The target is a peptidyl-prolyl cis-trans isomerase.

Target sequence: MAAQQVIISTDKGNITMELYPDKMPVTVENFLKLANDGFYNGLKFHRVEHWVVQGGDPKGNGTGGPGWTIKLETHPEVKNVRGAVAMARSAHPDSAGSQFYILKTDAEWLDGQYAVFGNVTDGMDVVDKLDIGDKMNEVIVV

Starting minibinder: QLSNEKLTEEEVEEVIEELVEYVKENEELVEFLKEMGGKPFSLTREEAIKFVEVLKGIIEDLDEEGDEKSERMVRKTYRLTNTVLDKYGIPI

Here is the predicted structure of the unmutated complex.
Amino acid sequence: MAAQQVIISTDKGNITMELYPDKMPVTVENFLKLANDGFYNGLKFHRVEHWVVQGGDPKGNGTGGPGWTIKLETHPEVKNVRGAVAMARSAHPDSAGSQFYILKTDAEWLDGQYAVFGNVTDGMDVVDKLDIGDKMNEVIVV
Amino acid sequence: QLSNEKLTEEEVEEVIEELVEYVKENEELVEFLKEMGGKPFSLTREEAIKFVEVLKGIIEDLDEEGDEKSERMVRKTYRLTNTVLDKYGIPI
């Protein structure tokens, strides 16, 4: 069985995530493909707020993606809580591509509307220290 | 490098004036920007999402131009998008 663990390497430390391939199969498959292809390597967290960090945009300004989109997946057991990892998207539900966010605080108003596909299992202290422009050196599928 | 500083309502108005001048040939877009920029902290979430999508389209256009004025406008427009996204808790 393939490990569903991912490590984001940053200059401030590592962020370890557990993904949910059984609940979020399309979303996890897309994220793992991008990670394995090296798509995220060198990309920055272009948006850092008190409640969220967001990255995975090759343009670095919130407008980019991988050249395709995936359908919106939601699951009633998967919620936008601190440490949740989810796909960013535009207004269209089926518009997620490569951008994702990690919650620094609970954001229950997002539940049912954004594809939460994993959670941080180690390194939330790193997430809490991220600043705009901090880089994902690698995203490693474990 | 983009800034994480958030805009006040007065600063939003200033950015909107610049954006309106930039898109002045598109009357529909001018009207939309004036409407959203006149109530930047009183939007519905649907309005905020649409506003940010429009602003991101303008960022893309400005990035293609690449001169110093366009780069300054990108920075201001990006700050506006983040101000709206943070106000309304939206991860787009």

All structures and binding effects described here are predicted by computation; none has been measured in a laboratory.

## Mutant 1: D86H

D86H is predicted to be strongly deleterious. Asp86, in the binder's fourth helix, hydrogen-bonds to target Trp51 and rests against target Glu49 despite their shared negative charge. With histidine, no reliable bound structure emerges, perhaps because the ring cannot reproduce that hydrogen bond in the available space. The starting sequence remains the working design.

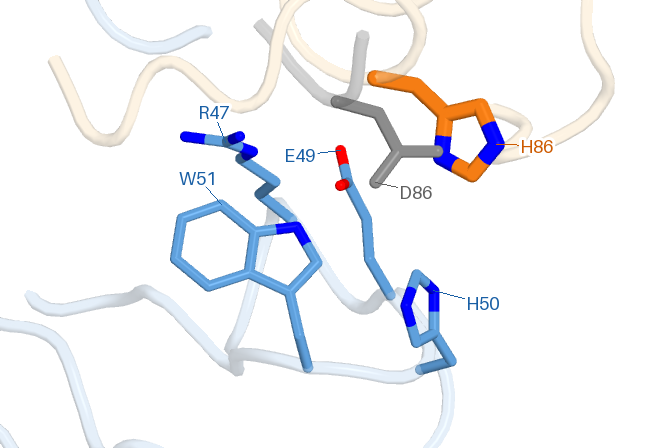
D86H beside target Glu49 and Trp51, with the old side chain gray, the new one orange and target residues blue. Here and below, any dashes link polar atoms that lie close in one sampled model; a bond that most other predictions lack is treated as absent in the text.

## Mutant 2: I59L

I59L is predicted to be neutral and is not kept. Ile59, in binder helix 3, only grazes target Asn61 and Thr63, and the similarly sized leucine does the same.

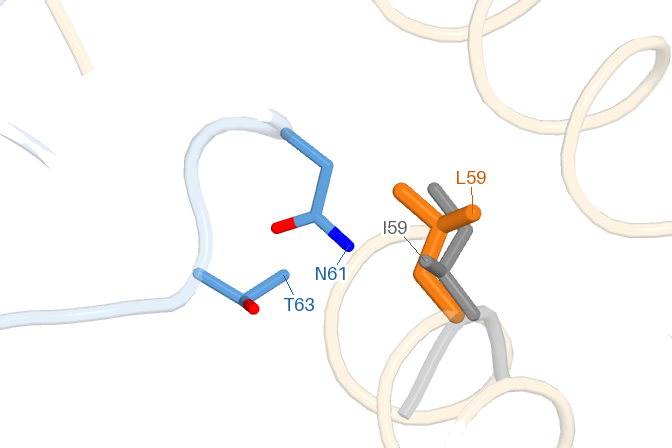
I59L near target Asn61 and Thr63.

## Mutant 3: L85P

The L85P mutant ranks worse and is dropped. Binder Leu85 lies against target Arg47, whereas the mutant cannot be placed with confidence. Proline both shortens the side chain and removes a backbone NH, so lost packing or a distorted helix 4 could be responsible.

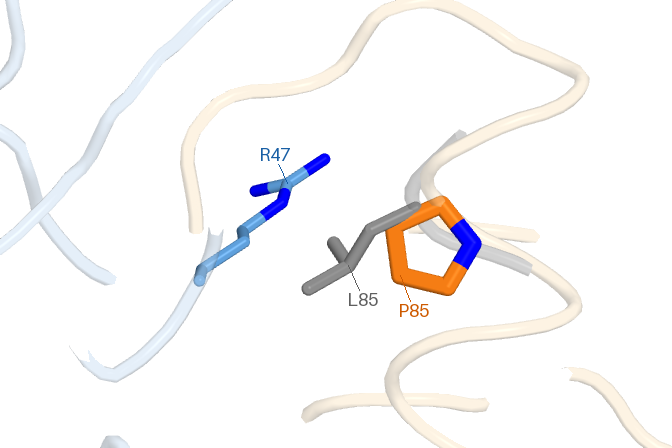
L85P next to target Arg47.

## Mutant 4: G89I

G89I is predicted to diminish binding sharply, so glycine stays. Gly89, in the binder's C-terminal loop, makes a backbone hydrogen bond to target Trp109. The mutant has no dependable binding mode, suggesting that this loop needs glycine's small size or its unusual range of backbone angles.

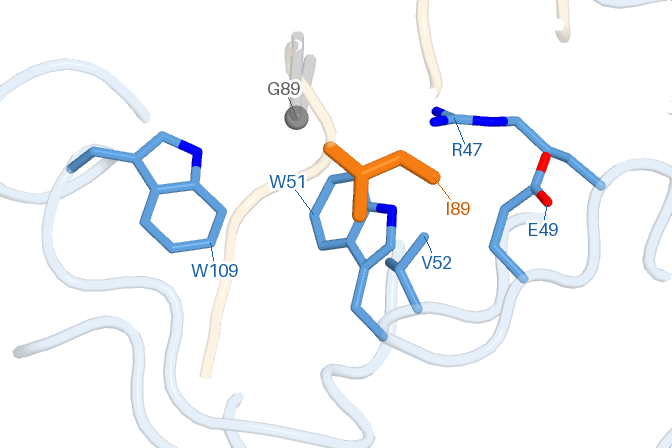
G89I overlaid on the earlier design's pose, near target Trp51 and Trp109.

## Mutant 5: D86L

D86L is far inferior by the score and is discarded. Leucine removes the charge clash with target Glu49, but its side chain cannot hydrogen-bond to target Trp51, and the modelled complex becomes uncertain. Losing the polar group probably costs more than relieving the repulsion gains.

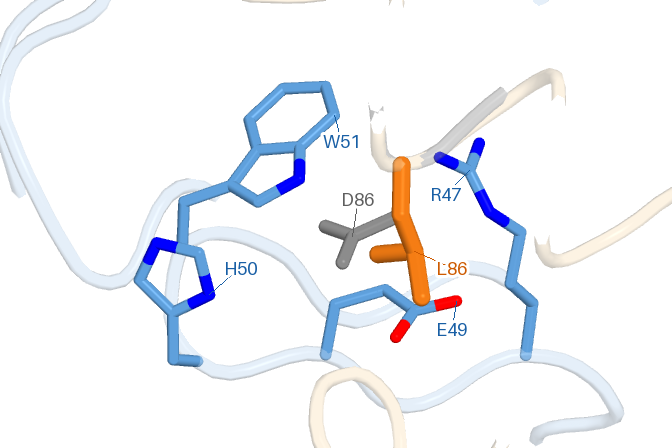
D86L overlaid on the earlier design's pose, near target Glu49 and Trp51.

## Mutant 6: I59R

I59R ranks about level with the working design, which keeps Ile59. Arginine trades glancing contacts with target Asn61 and Thr63 for a hydrogen bond to the Asn61 backbone. The cost of immobilizing a long, well-hydrated side chain may cancel that gain.

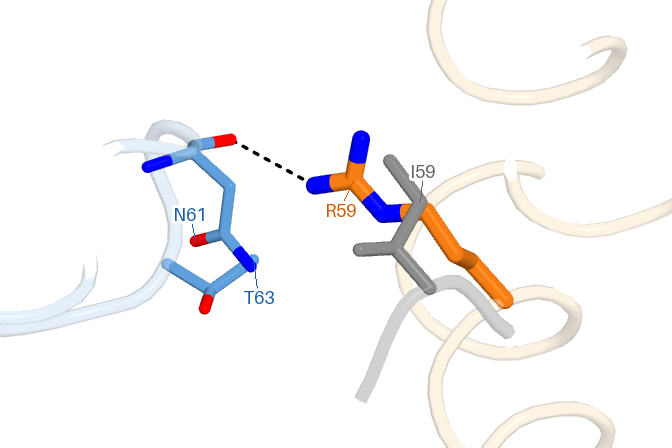
I59R alongside target Asn61 and Thr63.

## Mutant 7: P91I

P91I is predicted to boost binding greatly and becomes the working design. Pro91, in the binder's C-terminal loop, touches target Tyr101, Leu110 and Tyr114. Isoleucine retains these partners, reaches target Trp51, Val52 and Ala88, and adds a hydrogen bond from its backbone to Tyr114. It appears to fill this largely hydrophobic pocket more completely, while removing the proline ring frees the backbone and restores its NH.

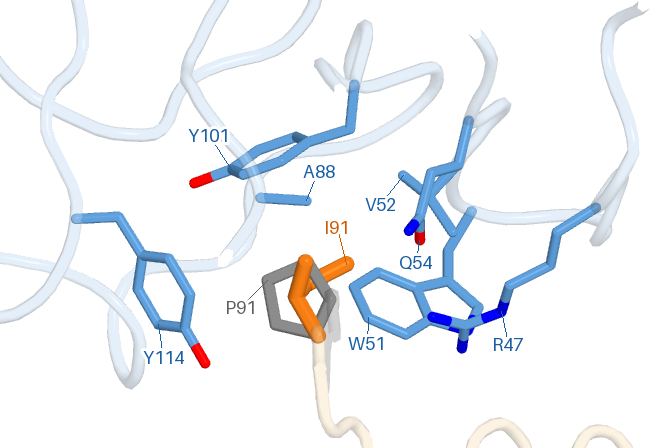
P91I among target Trp51, Val52, Ala88, Tyr101 and Tyr114.

## Mutant 8: I91L

With I91L, the binder is predicted to bind much more weakly, so Ile91 stays. Leucine preserves the backbone hydrogen bond to target Tyr114 and most of the packing, but loses target Val52 and Ala88, which proline also misses. Since leucine and isoleucine are isomers, shape is the likely cause: branching close to the backbone seems to suit this pocket.

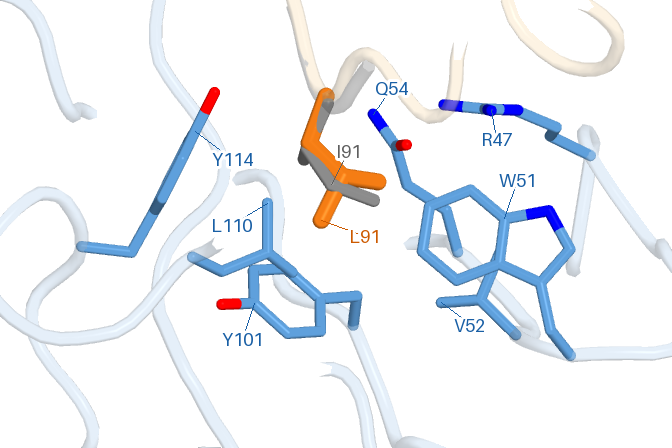
I91L with target Trp51, Val52, Tyr101, Leu110 and Tyr114.

## Mutant 9: E60K

The predicted effect of E60K is neutral, and it is not adopted. Glutamate and lysine both lean on target Thr63 from binder helix 3, so charge seems to matter little to this contact.

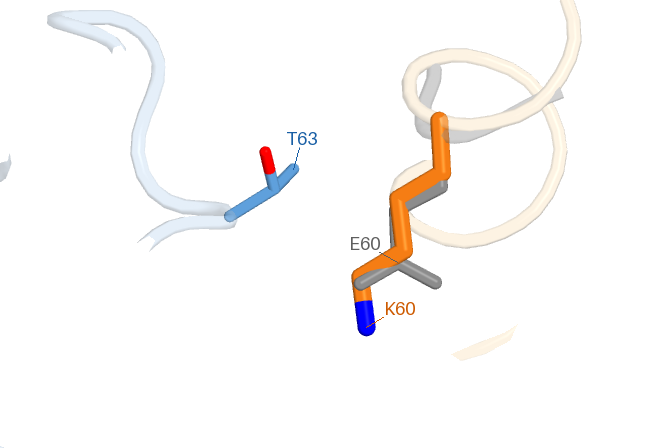
E60K beside target Thr63.

## Mutant 10: E60Y

E60Y is predicted to be beneficial and joins P91I in the working design. Tyrosine keeps the contact with target Thr63 and adds one with target Lys59. Binder Asp63 gives up its hydrogen bond to target Asn61 and, along with binder Glu64, forms a salt bridge to Lys59, while binder Lys56 settles against target Gly62. The ring plausibly supports the hydrocarbon stem of Lys59, holding its charged tip near the acidic residues.

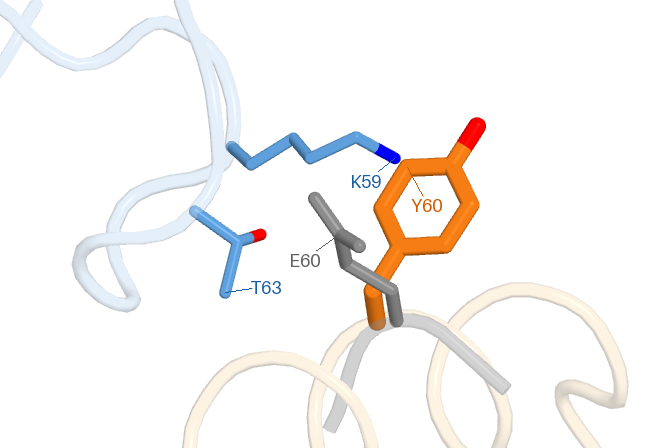
E60Y next to target Lys59 and Thr63.

## Mutant 11: E25D

E25D leaves the ranking essentially unchanged and is not kept. Neither acid makes a lasting contact with the target from this binder loop, which fits the lack of effect.

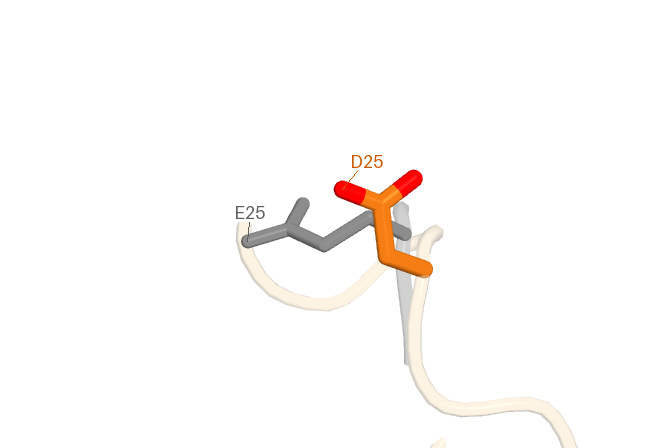
E25D, with no target residue close enough to show.

## Mutant 12: I91H

I91H ranks far worse and is rejected. Isoleucine's extensive packing, including against target Val52 and Leu110, gives way to a complex that cannot be modelled reliably. A flat, polar imidazole is probably a poor match for the pocket in both shape and chemistry.

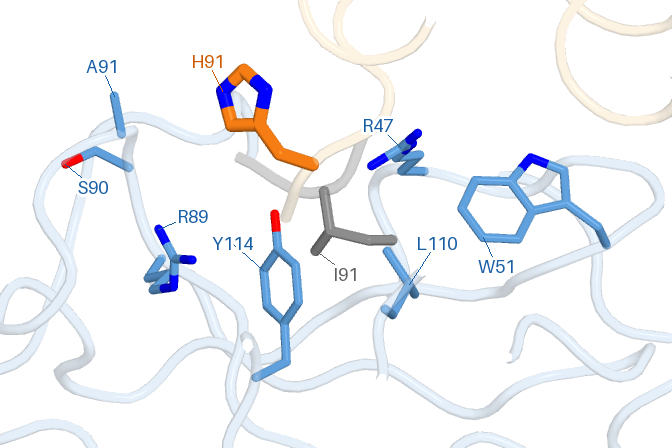
I91H near target Trp51, Leu110 and Tyr114.

## Mutant 13: R45A

R45A is predicted to diminish binding, so arginine is retained. Arg45, in binder helix 3, only brushes target Trp109 and Leu110, and alanine makes no persistent contact. Such faint contacts do not readily explain the loss.

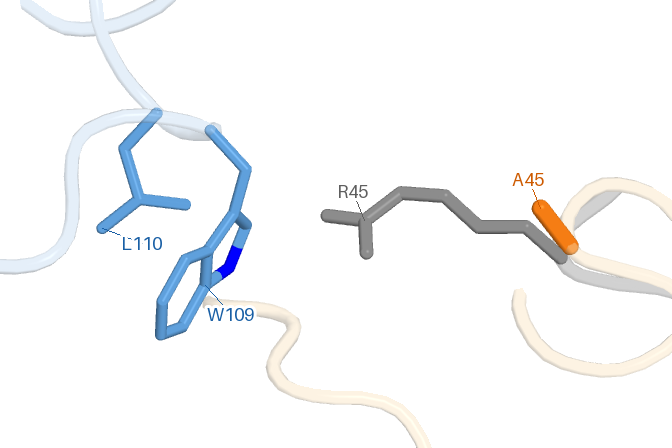
R45A near target Trp109 and Leu110.

## Mutant 14: Y60L

Y60L is inferior by the score, and Tyr60 stays. Leucine still meets target Thr63 but not Lys59. The salt bridges from binder Asp63 and Glu64 disappear, Asp63 returns to target Asn61, and binder Ile59 loses its packing against that asparagine. This largely reverses the changes seen with E60Y, supporting the idea that tyrosine organizes the contacts around target Lys59.

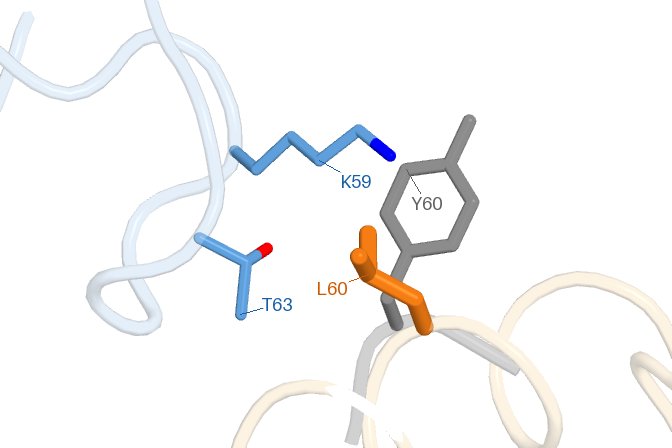
Y60L beside target Lys59 and Thr63.

## Mutant 15: I92Q

The I92Q mutant is predicted to bind more tightly and becomes the working design, retaining P91I and E60Y. At the binder's C-terminus, isoleucine contacts target Arg89 and Ser90, whereas glutamine keeps only Ser90. Elsewhere, binder Tyr78 gains packing against target Ile132. A neutral amide may suit this polar target loop better, though the local contacts alone do not account for the gain.

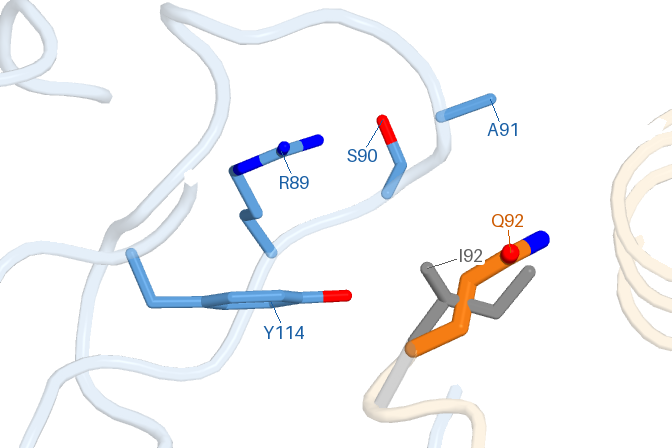
I92Q alongside target Arg89, Ser90, Ala91 and Tyr114.

## Mutant 16: Q92R

Q92R is predicted to be deleterious and is dropped. Arginine keeps the contact with target Ser90, hydrogen-bonds to target Tyr114, and bonds through its backbone to target Gln54. The backbone of binder Leu85 also gains a hydrogen bond to target Arg47. However, the new positive charge sits near target Arg89, and binder Ile49 loses contact with target Ala91. These costs apparently outweigh the added bonds.

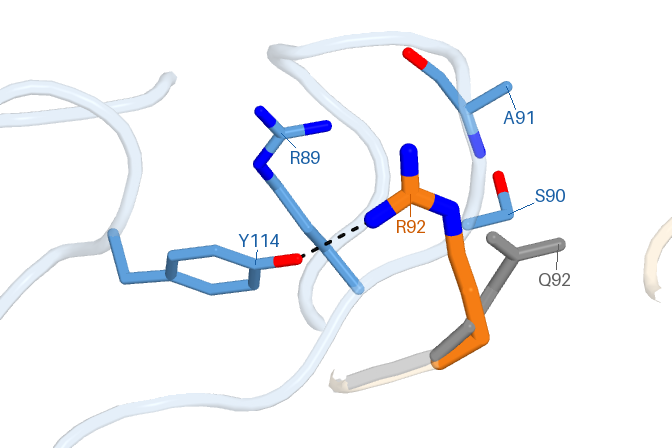
Q92R with target Arg89, Ser90, Ala91 and Tyr114.

## Mutant 17: D86N

D86N is predicted to be neutral, so Asp86 remains. Asparagine preserves the packing against target Glu49 and the hydrogen bond to target Trp51 while removing the like-charge pairing. Taken with the histidine and leucine mutants, this suggests that a compact hydrogen-bond acceptor matters more here than charge.

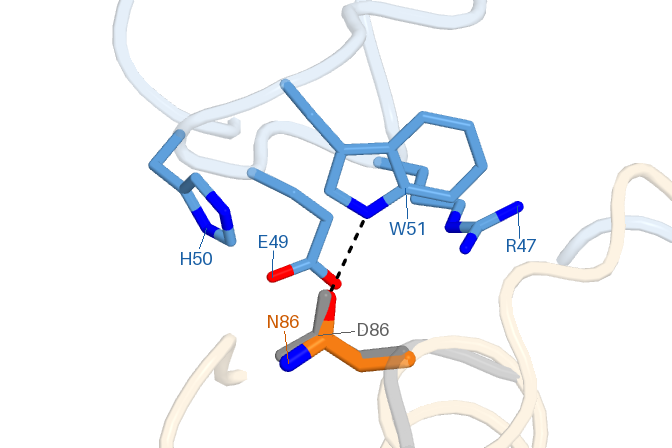
D86N next to target Glu49 and Trp51.

## Mutant 18: N4W

N4W ranks much worse and is not carried forward. Asn4, in the binder's N-terminal loop, hydrogen-bonds to the backbone of target Val48 and nestles against target Ile132. Tryptophan holds no stable contact, and binder Tyr78 loses Ile132 as well. The indole is probably too bulky to sit where the small amide does.

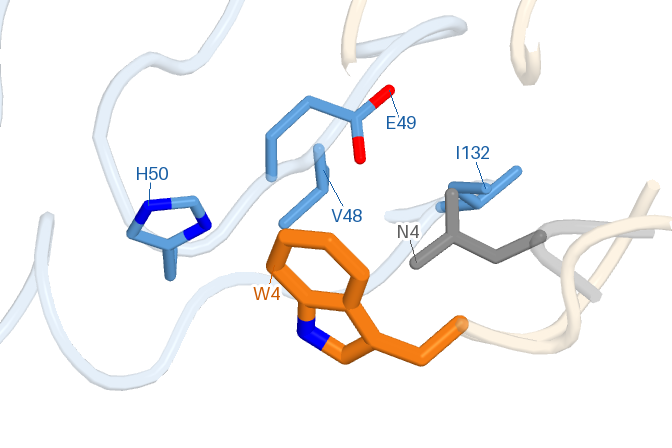
N4W near target Val48, Glu49, His50 and Ile132.

## Mutant 19: I91Y

I91Y is predicted to be severely deleterious, leaving isoleucine in place. Whereas binder Ile91 fits among target Trp51, Tyr101 and Tyr114, the tyrosine mutant yields no trustworthy bound arrangement. Despite its aromatic lining, the pocket seems unable to accommodate this large ring.

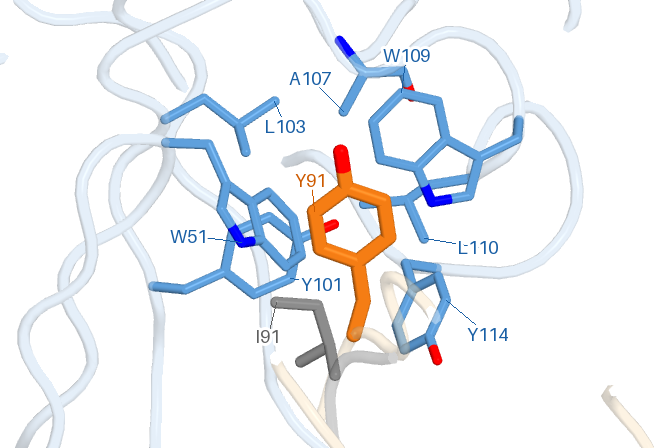
I91Y overlaid on the earlier design's pose, among target Trp51, Tyr101, Trp109 and Tyr114.

## The final design and what the target favors

The best design combines E60Y, P91I and I92Q. It ranks far better than the start, and its interface is modelled with confidence.

Final sequence: QLSNEKLTEEEVEEVIEELVEYVKENEELVEFLKEMGGKPFSLTREEAIKFVEVLKGIIYDLDEEGDEKSERMVRKTYRLTNTVLDKYGIIQ

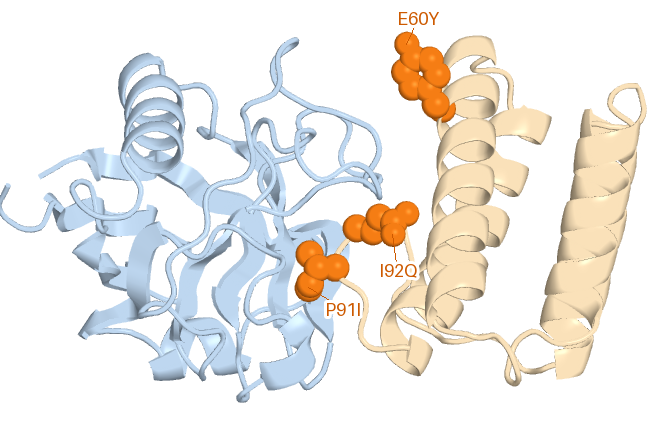
The final complex, with the target pale blue, the binder pale orange and the side chains changed by E60Y, P91I and I92Q as orange spheres.

Above all, the predictions favor isoleucine at binder position 91, reaching Val52 and Ala88 in the target's hydrophobic pocket. Proline, leucine, histidine and tyrosine all fall well short. Nearby on the binder, they favor glycine at 89, leucine over proline at 85, and aspartate or asparagine at 86 to accept a hydrogen bond from target Trp51. At 92, neutral glutamine is preferred to isoleucine or to arginine, whose charge approaches target Arg89.

Elsewhere on the binder, the predictions favor Tyr60 against target Lys59, with Asp63 and Glu64 supplying salt bridges, and the small, polar Asn4 against the backbone of target Val48. Binder Arg45 is worth retaining although its role is unclear, while positions 25 and 59 tolerate the mutations tried. The changes most disfavored are added bulk at 4 or 89, loss of the compact polar group at 86, and a different side-chain shape at 91.